Client: The target is Drosophila GH25086: MRTTRNYCNDKKLKNLVTFPEITIGQGKLKYIIAKVFVHDESEQSKIVIRGVPRVKYHFDVYDQLQKEASAQDLCTECLGGGQMVHDNDKKYIKIYGRLQRLGKADHLETREILRANSQYAAYNIDAESIGMDI
The starting nanobody is: QVQLVESGGGLVQPGGSLRLSCAASGIDINNGFVGWYRQAPGKQRELVARSYRYPSIKYADSVKGRFTISRDNDKSTVYLQMNSLKPEDTAVYYCNIIGRVLSTGSVEESWGQGTQVTVSS

Here is the predicted structure of the unmutated complex.
């Protein structure tokens, strides 16, 4: 018998918790950092990282994320992107470069998100700091 | 199997402070939403604060600047620091976690039993 009521009935929050924070391939990647959130509650959000090898445009990476999120009734906002090298054999990640019109992601933020994940906690992660444009 | 145990409630004078704690077992708080709700007599339960990892934090307007939610992932514990308490903060405070249940791997919403906070002269 169930007598305990679940006061949060927002399945979308459960979907957000379930949504993968980090999905990055191997080798040389185009990467994005993005906010994923519940449409009507943008303060309830998660920052995610996606990195895909051998794609022509960073838009292709964001498009894949948007489809993944839409399938779970979640919204996205691209925060930036750049380049990433992911070498699992050397336990090494490099984060660098700039996205075109919107400038660079804050690669230090990306690094801290990676470091907090147990899969990458022992990695050597080099991140370019994002300076101000001249 | 999931158990949330609140503590730190009590009687306090207006302007005082309390720190609520919620010890969680059987559920992952690191990658989960953690929060506090409250229910005063005759009122509906309302959100006080909800936090996810960086950068997601939401406070009720009535507590902004006075209350701070935090967590200690190593101790699997959620906190609510309550400063500048007012009589209208009198309520039962409930811990709420939306997280992965360790025994099943599914994401579920869990609630504590509540702790009473009373602010009066």
């Amino acid at each position: 018998m169930r007598t305990t009521r679940n006061y949060c009935n927002d399945k979308k929050l459960k979907n957000l918790v379930t949504f993968p924070e980090i999905t990055i391939g191997q080798g040389k990647l185009k990467y994005i950092i993005a906010k994923v959130f519940v449409h009507d509650e943008s303060e309830q959000s998660k920052i995610v990282i996606r990195g895909v090898p051998r794609v022509k445009y960073h838009f292709d990476v964001y498009d894949q994320l948007q489809k993944e999120a839409s399938a779970q009734d979640l919204c996205t906002e691209c925060l930036g992107g750049g380049q990433m090298v992911h070498d699992n054999d050397k336990k090494y990640i490099k984060i660098y470069g700039r996205l075109q019109r919107l400038g660079k992601a804050d690669h230090l933020e990306t690094r801290e998100i990676l470091r907090a994940n147990s899969q990458y906690a022992a990695y050597n992660i080099d991140a370019e700091s994002i300076g101000m444009d001249i | 199997q999931v158990q949330l145990v609140e503590s730190g409630g009590g009687l306090v004078q207006p302007g005082g402070s309390l720190r609520l704690s919620c010890a969680a077992s059987g559920i992952d708080i690191n990658n989960g939403f953690v929060g506090w709700y409250r229910q005063a007599p005759g009122k509906q339960r309302e959100l006080v604060a909800r936090s996810y990892r960086y950068p997601s934090i939401k406070y009720a307007d009535s507590v902004k600047g006075r209350f701070t939610i935090s967590r200690d992932n190593d101790k699997s514990t959620v906190y609510l620091q309550m400063n500048s308490l007012k009589p209208e903060d009198t309520a039962v405070y409930y811990c709420n976690i939306i997280g992965r249940v360790l025994s099943t791997g599914s994401v579920e919403e869990s609630w504590g039993q509540g702790t009473q906070v009373t602010v009066s002269s």

Consultant: All structures and outcomes here are computed, not measured, with each effect inferred by comparing predicted interfaces.

Client: Numbering each chain sequentially, what does G32->K + Y52->V + I98->T do to the nanobody?

Consultant: G32 grazes target V17, Y52 packs against and hydrogen-bonds to target K46, and I98 rests on target L13 and K14. The variant is predicted to be strongly deleterious, with no reliable pose. Lost nonpolar packing may contribute, but the three effects cannot be separated.

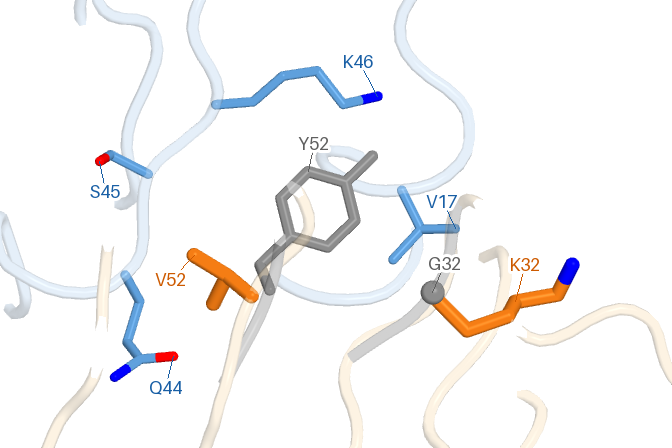
Y52->V and G32->K overlaid on the parent pose near target V17 and K46, with old side chains gray, new ones orange and target residues blue. Only one of the repeated predictions is pictured each time, with dashes for its possible hydrogen bonds; the text follows the consensus of the predictions, so the two can differ.

Client: What about Y52->R + G99->L?

Consultant: Y52 lies against target K46, and G99, in CDR3, just reaches target V17. The modelled interface deteriorates sharply, leaving the binder's placement uncertain. Arginine might repel K46, or leucine might crowd a spot that suits glycine.

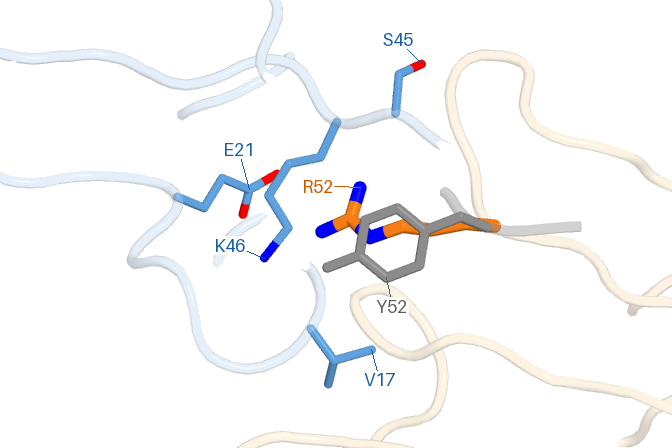
Y52->R with target V17, E21, S45 and K46.

Client: And S56->F + I98->A?

Consultant: S56, in CDR2, hydrogen-bonds to the backbone of target E43 and touches S45, while I98 covers target L13 and K14. This pair is computed to be highly unfavorable and yields no dependable pose. Phenylalanine has no hydroxyl and alanine offers little packing surface, so either could be responsible.

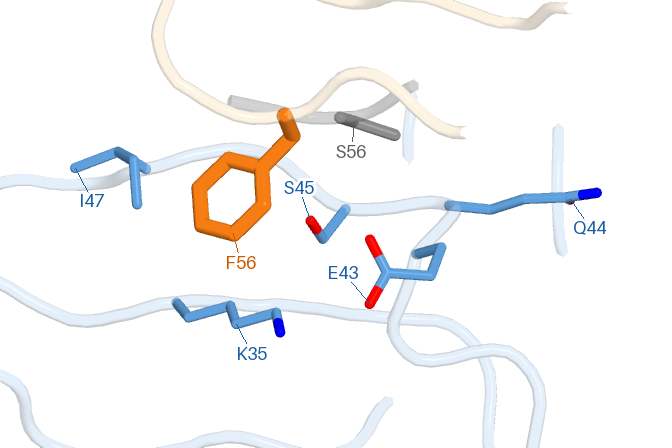
S56->F with target E43, Q44 and S45.

Client: What happens with G99->D alone?

Consultant: G99 has only marginal contact with target V17. The variant is predicted to bind worse, without a trustworthy pose. A charge beside valine may be costly, or the loop may need glycine's flexibility.

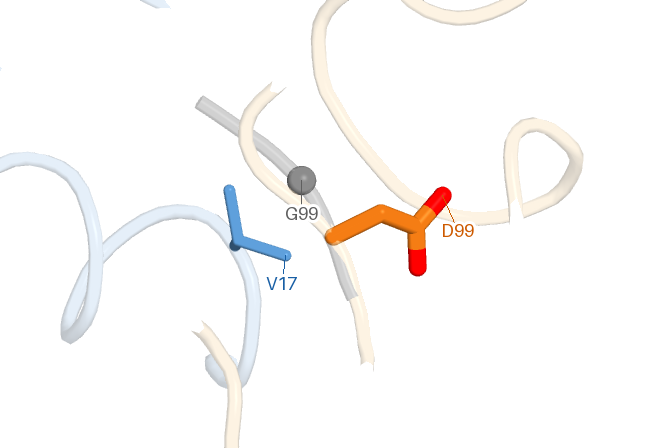
G99->D with target V17.

Client: How does F33->E + S56->F fare?

Consultant: F33, in CDR1, nestles among target L13, L16, V17 and Q44, and S56 bonds to the target backbone at E43. The pair is predicted to be severely deleterious, and no clear pose emerges. Glutamate is a poor chemical match for that largely hydrophobic patch, though S56->F may also contribute.

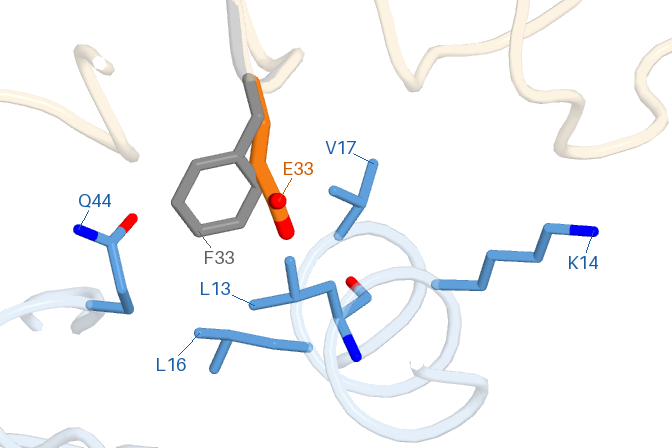
F33->E overlaid on the parent pose near target L13, L16, V17 and Q44.

Client: What of R50->E + S56->G + E109->R?

Consultant: R50 forms a salt bridge with target E41 and touches L13. S56 holds the target's E43 backbone, and E109 skims target K14. The modelled interface deteriorates greatly, with no convincing placement. Turning the E41 salt bridge into a meeting of two acids is one plausible cause.

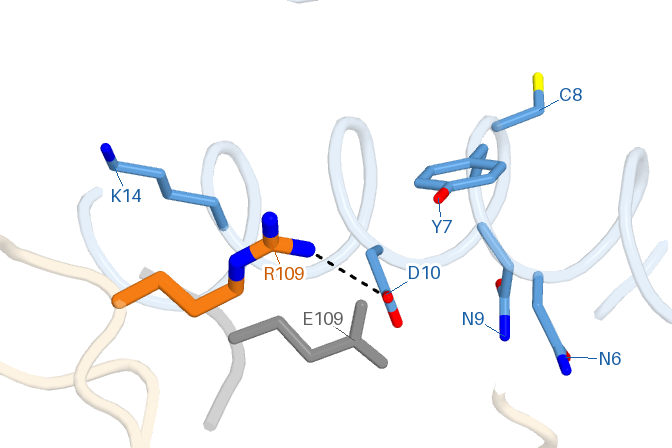
E109->R with target N9, D10 and K14.

Client: And F33->E + I57->V?

Consultant: F33 sits on the target's L13, L16 and V17 patch, whereas I57 hardly meets target E43. The variant is predicted to bind far worse and has no settled pose. Both variants carrying F33->E fare badly, which casts suspicion on it without isolating it.

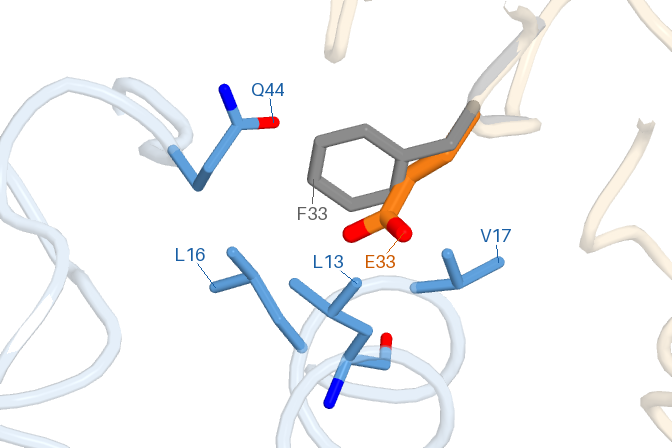
F33->E overlaid on the parent pose beside target L13, L16, V17 and Q44.

Client: What does P55->M + S56->N + V107->L do?

Consultant: P55 leans on target I47, S56 contacts target E43 and S45, and V107 fits against target K14, V17 and T18. The combination is computed to be very unfavorable, with the pose unresolved. All three side chains grow, so crowding is possible, as is a change in loop shape without proline.

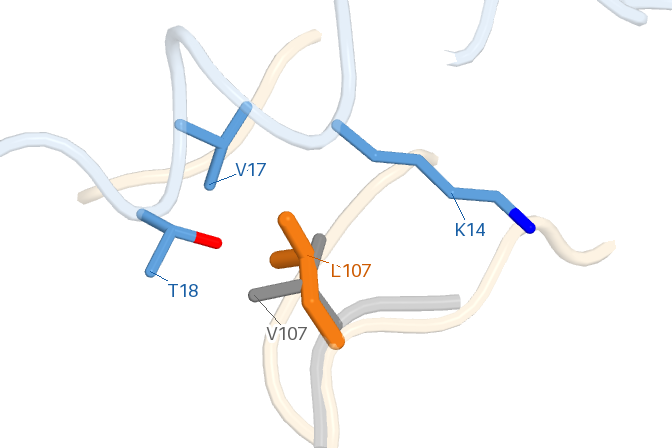
V107->L overlaid on the parent pose near target K14, V17 and T18.

Client: How about R53->E + P55->E + R100->K?

Consultant: R53 makes a salt bridge with target E21, P55 touches target I47, and R100 brushes target T18. The set is predicted to be strongly deleterious, and no pose is credible. Two new acids in CDR2 may be repelled by E21.

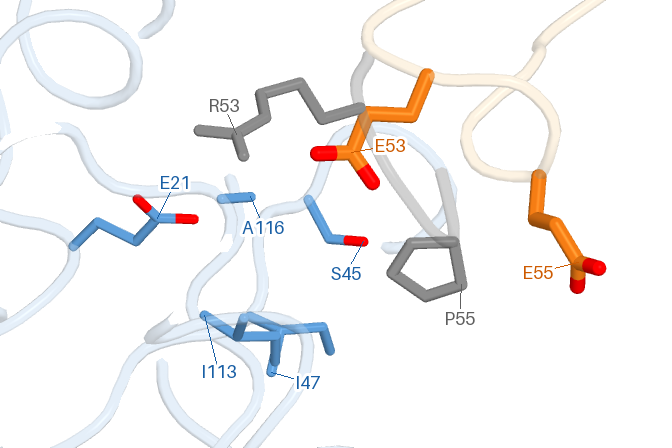
R53->E and P55->E with target E21, S45 and I47.

Client: And F33->Y by itself?

Consultant: F33 packs against target L13, L16, V17 and Q44. The modelled interface deteriorates, and the pose becomes uncertain. Only a hydroxyl is added, suggesting that this site lacks room or a partner for a polar group.

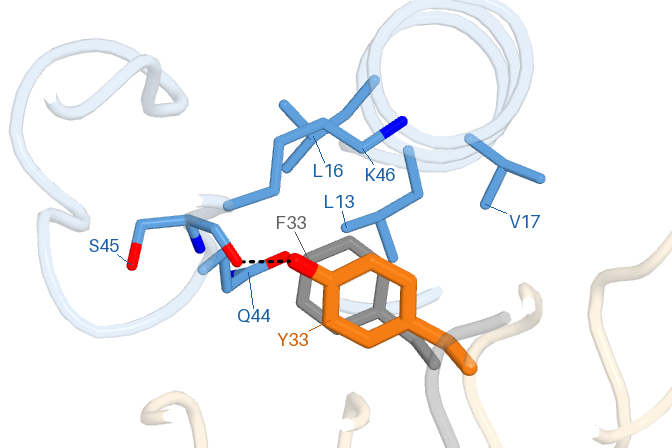
F33->Y with target L13, L16, V17 and Q44.

Client: What about R53->K?

Consultant: R53 pairs with target E21. The mutation is predicted to be beneficial, so this variant becomes the parent sequence. K53 keeps the salt bridge, and binder Y52 gains packing on target L16 and V17. The slimmer cation may let its neighbor settle onto that hydrophobic surface.

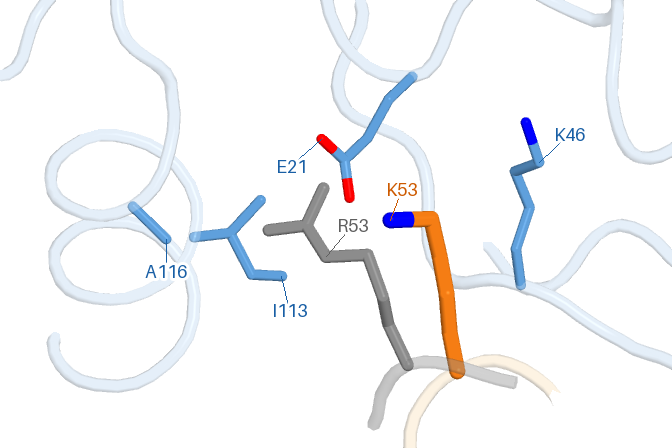
R53->K with target E21 and K46.

Client: What does G32->E + Y52->F + I98->L do?

Consultant: G32 grazes target V17, Y52 now spans target L16, V17, S45 and K46, and I98 covers target L13 and K14. The variant is predicted to bind worse than the parent sequence.

The pose shifts, E32 pairs with target K14, and binder P55 and S56 gain contacts. However, F52 retains only V17 and K46, and L98 only L13. Binder E108 loses its K14 salt bridge, and V107 leaves target V17 and T18. The new ion pair seems to come at the expense of CDR3's grip.

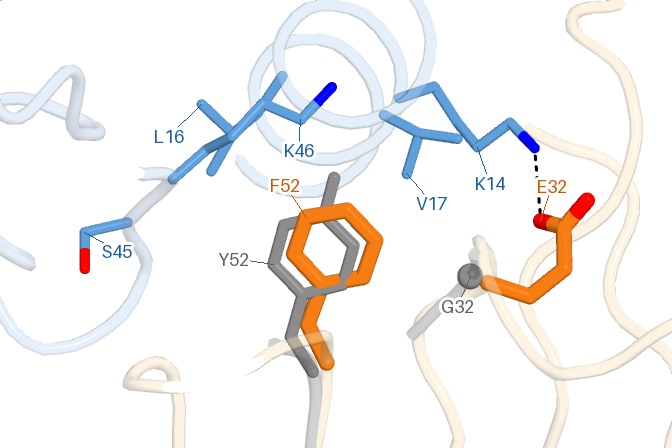
Y52->F and G32->E with target K14, L16, V17 and K46.

Client: And K53->R + I57->T + E108->D?

Consultant: K53 pairs with target E21 and E108 with target K14, while I57 has no consistent contact. Together they are computed to be unfavorable. Both salt bridges survive, T57 skims target E43 and binder S56 gains contacts with target S45. But the pose moves, and Y52 comes off target L16, V17 and S45, consistent with lysine at 53 supporting that packing.

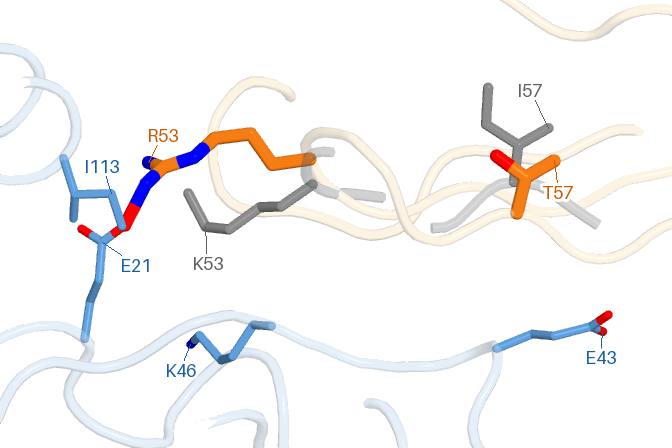
K53->R and I57->T with target E21, E43 and K46.

Client: What of N31->Q + F33->W + R100->P?

Consultant: N31 and R100 lightly touch target V17, with R100 also near T18, and F33 occupies the hydrophobic patch. The modelled interface deteriorates drastically, leaving no reliable pose. Tryptophan may be too bulky, or proline may distort CDR3.

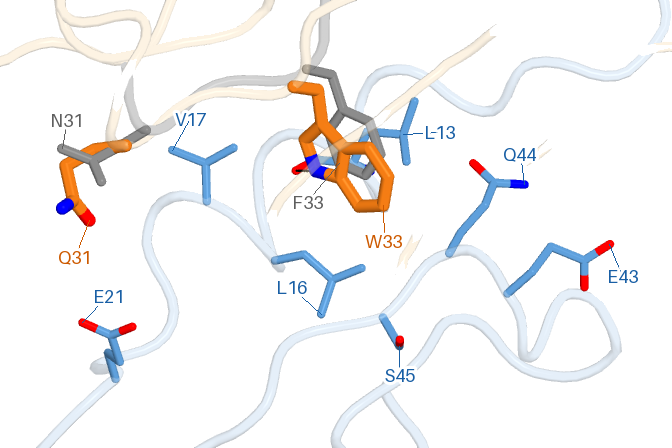
F33->W and N31->Q with target L13, L16, V17 and E21.

Client: How does Y52->F fare alone?

Consultant: Y52 rests on target L16, V17, S45 and K46. The mutation is predicted to be neutral, and the parent sequence stays. F52 keeps all four contacts, and the binder's own Q44 picks up target T4. The ring appears to matter more than the hydroxyl.

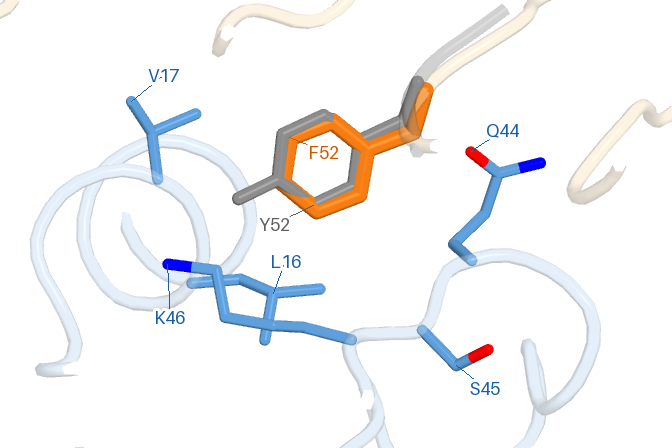
Y52->F with target L16, V17, S45 and K46.

Client: And Y54->T + E109->S?

Consultant: Y54 makes no lasting target contact, while E109 in this parent presses against target D10, acid against acid. The modelled interface improves, and both mutations are carried forward. S109 hydrogen-bonds to D10, binder R50 gains a hydrogen bond to target Q44, and T54 stays out of contact. Replacing repulsion with a hydrogen bond is the likely reason, although Y54->T could help indirectly.

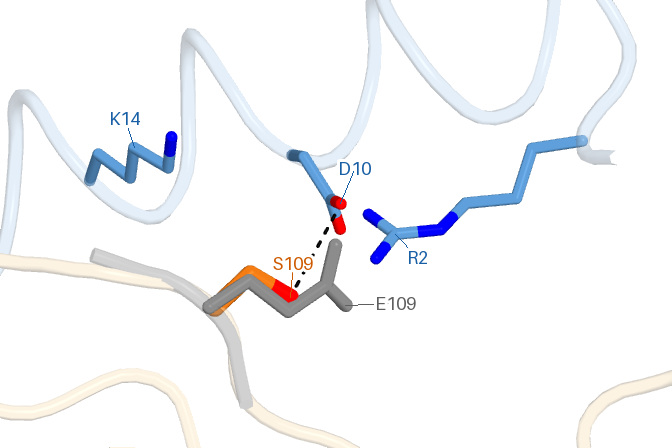
E109->S with target R2, D10 and K14.

Client: What about Y52->F + P55->T + I57->A?

Consultant: Y52 lies on target L16, V17, S45 and K46. P55 now lacks a steady partner, and I57 grazes target E43 and Q44. The variant is predicted to bind better and becomes the parent sequence.

F52 trades V17 for target Q44, which T55 also packs against and A57 just reaches. Binder S56 exchanges its bond to the E43 backbone for a backbone hydrogen bond with Q44. CDR2 seems to regroup around that glutamine. Since Y52->F alone is computed to be neutral in the earlier parent, the other mutations or their combination may account for the gain.

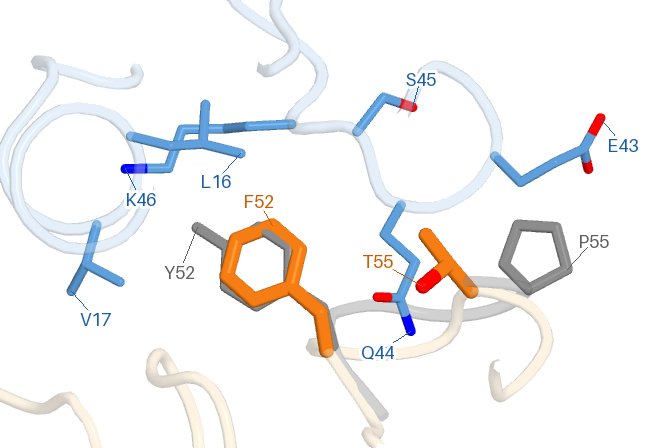
Y52->F and P55->T with target L16, Q44, S45 and K46.

Client: Which design is best overall?

Consultant: That variant, carrying Y52->F + R53->K + Y54->T + P55->T + I57->A + E109->S, has a confidently modelled interface and is predicted to bind far better than the start.

Its sequence is: QVQLVESGGGLVQPGGSLRLSCAASGIDINNGFVGWYRQAPGKQRELVARSFKTTSAKYADSVKGRFTISRDNDKSTVYLQMNSLKPEDTAVYYCNIIGRVLSTGSVESSWGQGTQVTVSS

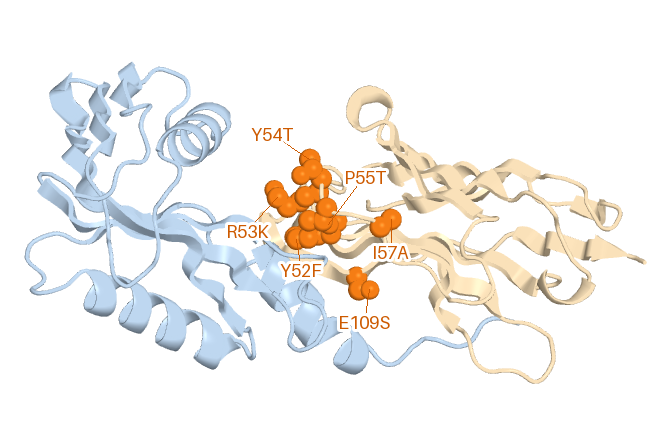
The final complex, with the target pale blue, the binder pale orange and side chains that differ from the start as orange spheres.

Client: What does this target want from a binder?

Consultant: The predictions favor nonpolar cover for the target's helical L13, L16 and V17. That means phenylalanine at binder position 33, an aromatic ring at 52, and I98 and V107 alongside.

Around this core, binder R50 and K58 pair with target E41, and binder E108 with target K14. Target D10 appears to suit a small, neutral hydrogen-bonding partner at 109, while target Q44 engages binder R50, F52, T55 and S56. Lysine is favored over arginine at 53, although its salt bridge to target E21 is not evident in the final model.

Avoid tyrosine at 33 and aspartate at 99, each predicted to be deleterious alone. Evidence from combined mutations also argues, less firmly, against glutamate or tryptophan at 33, acids at 50 or 53, replacing S56 and shrinking I98.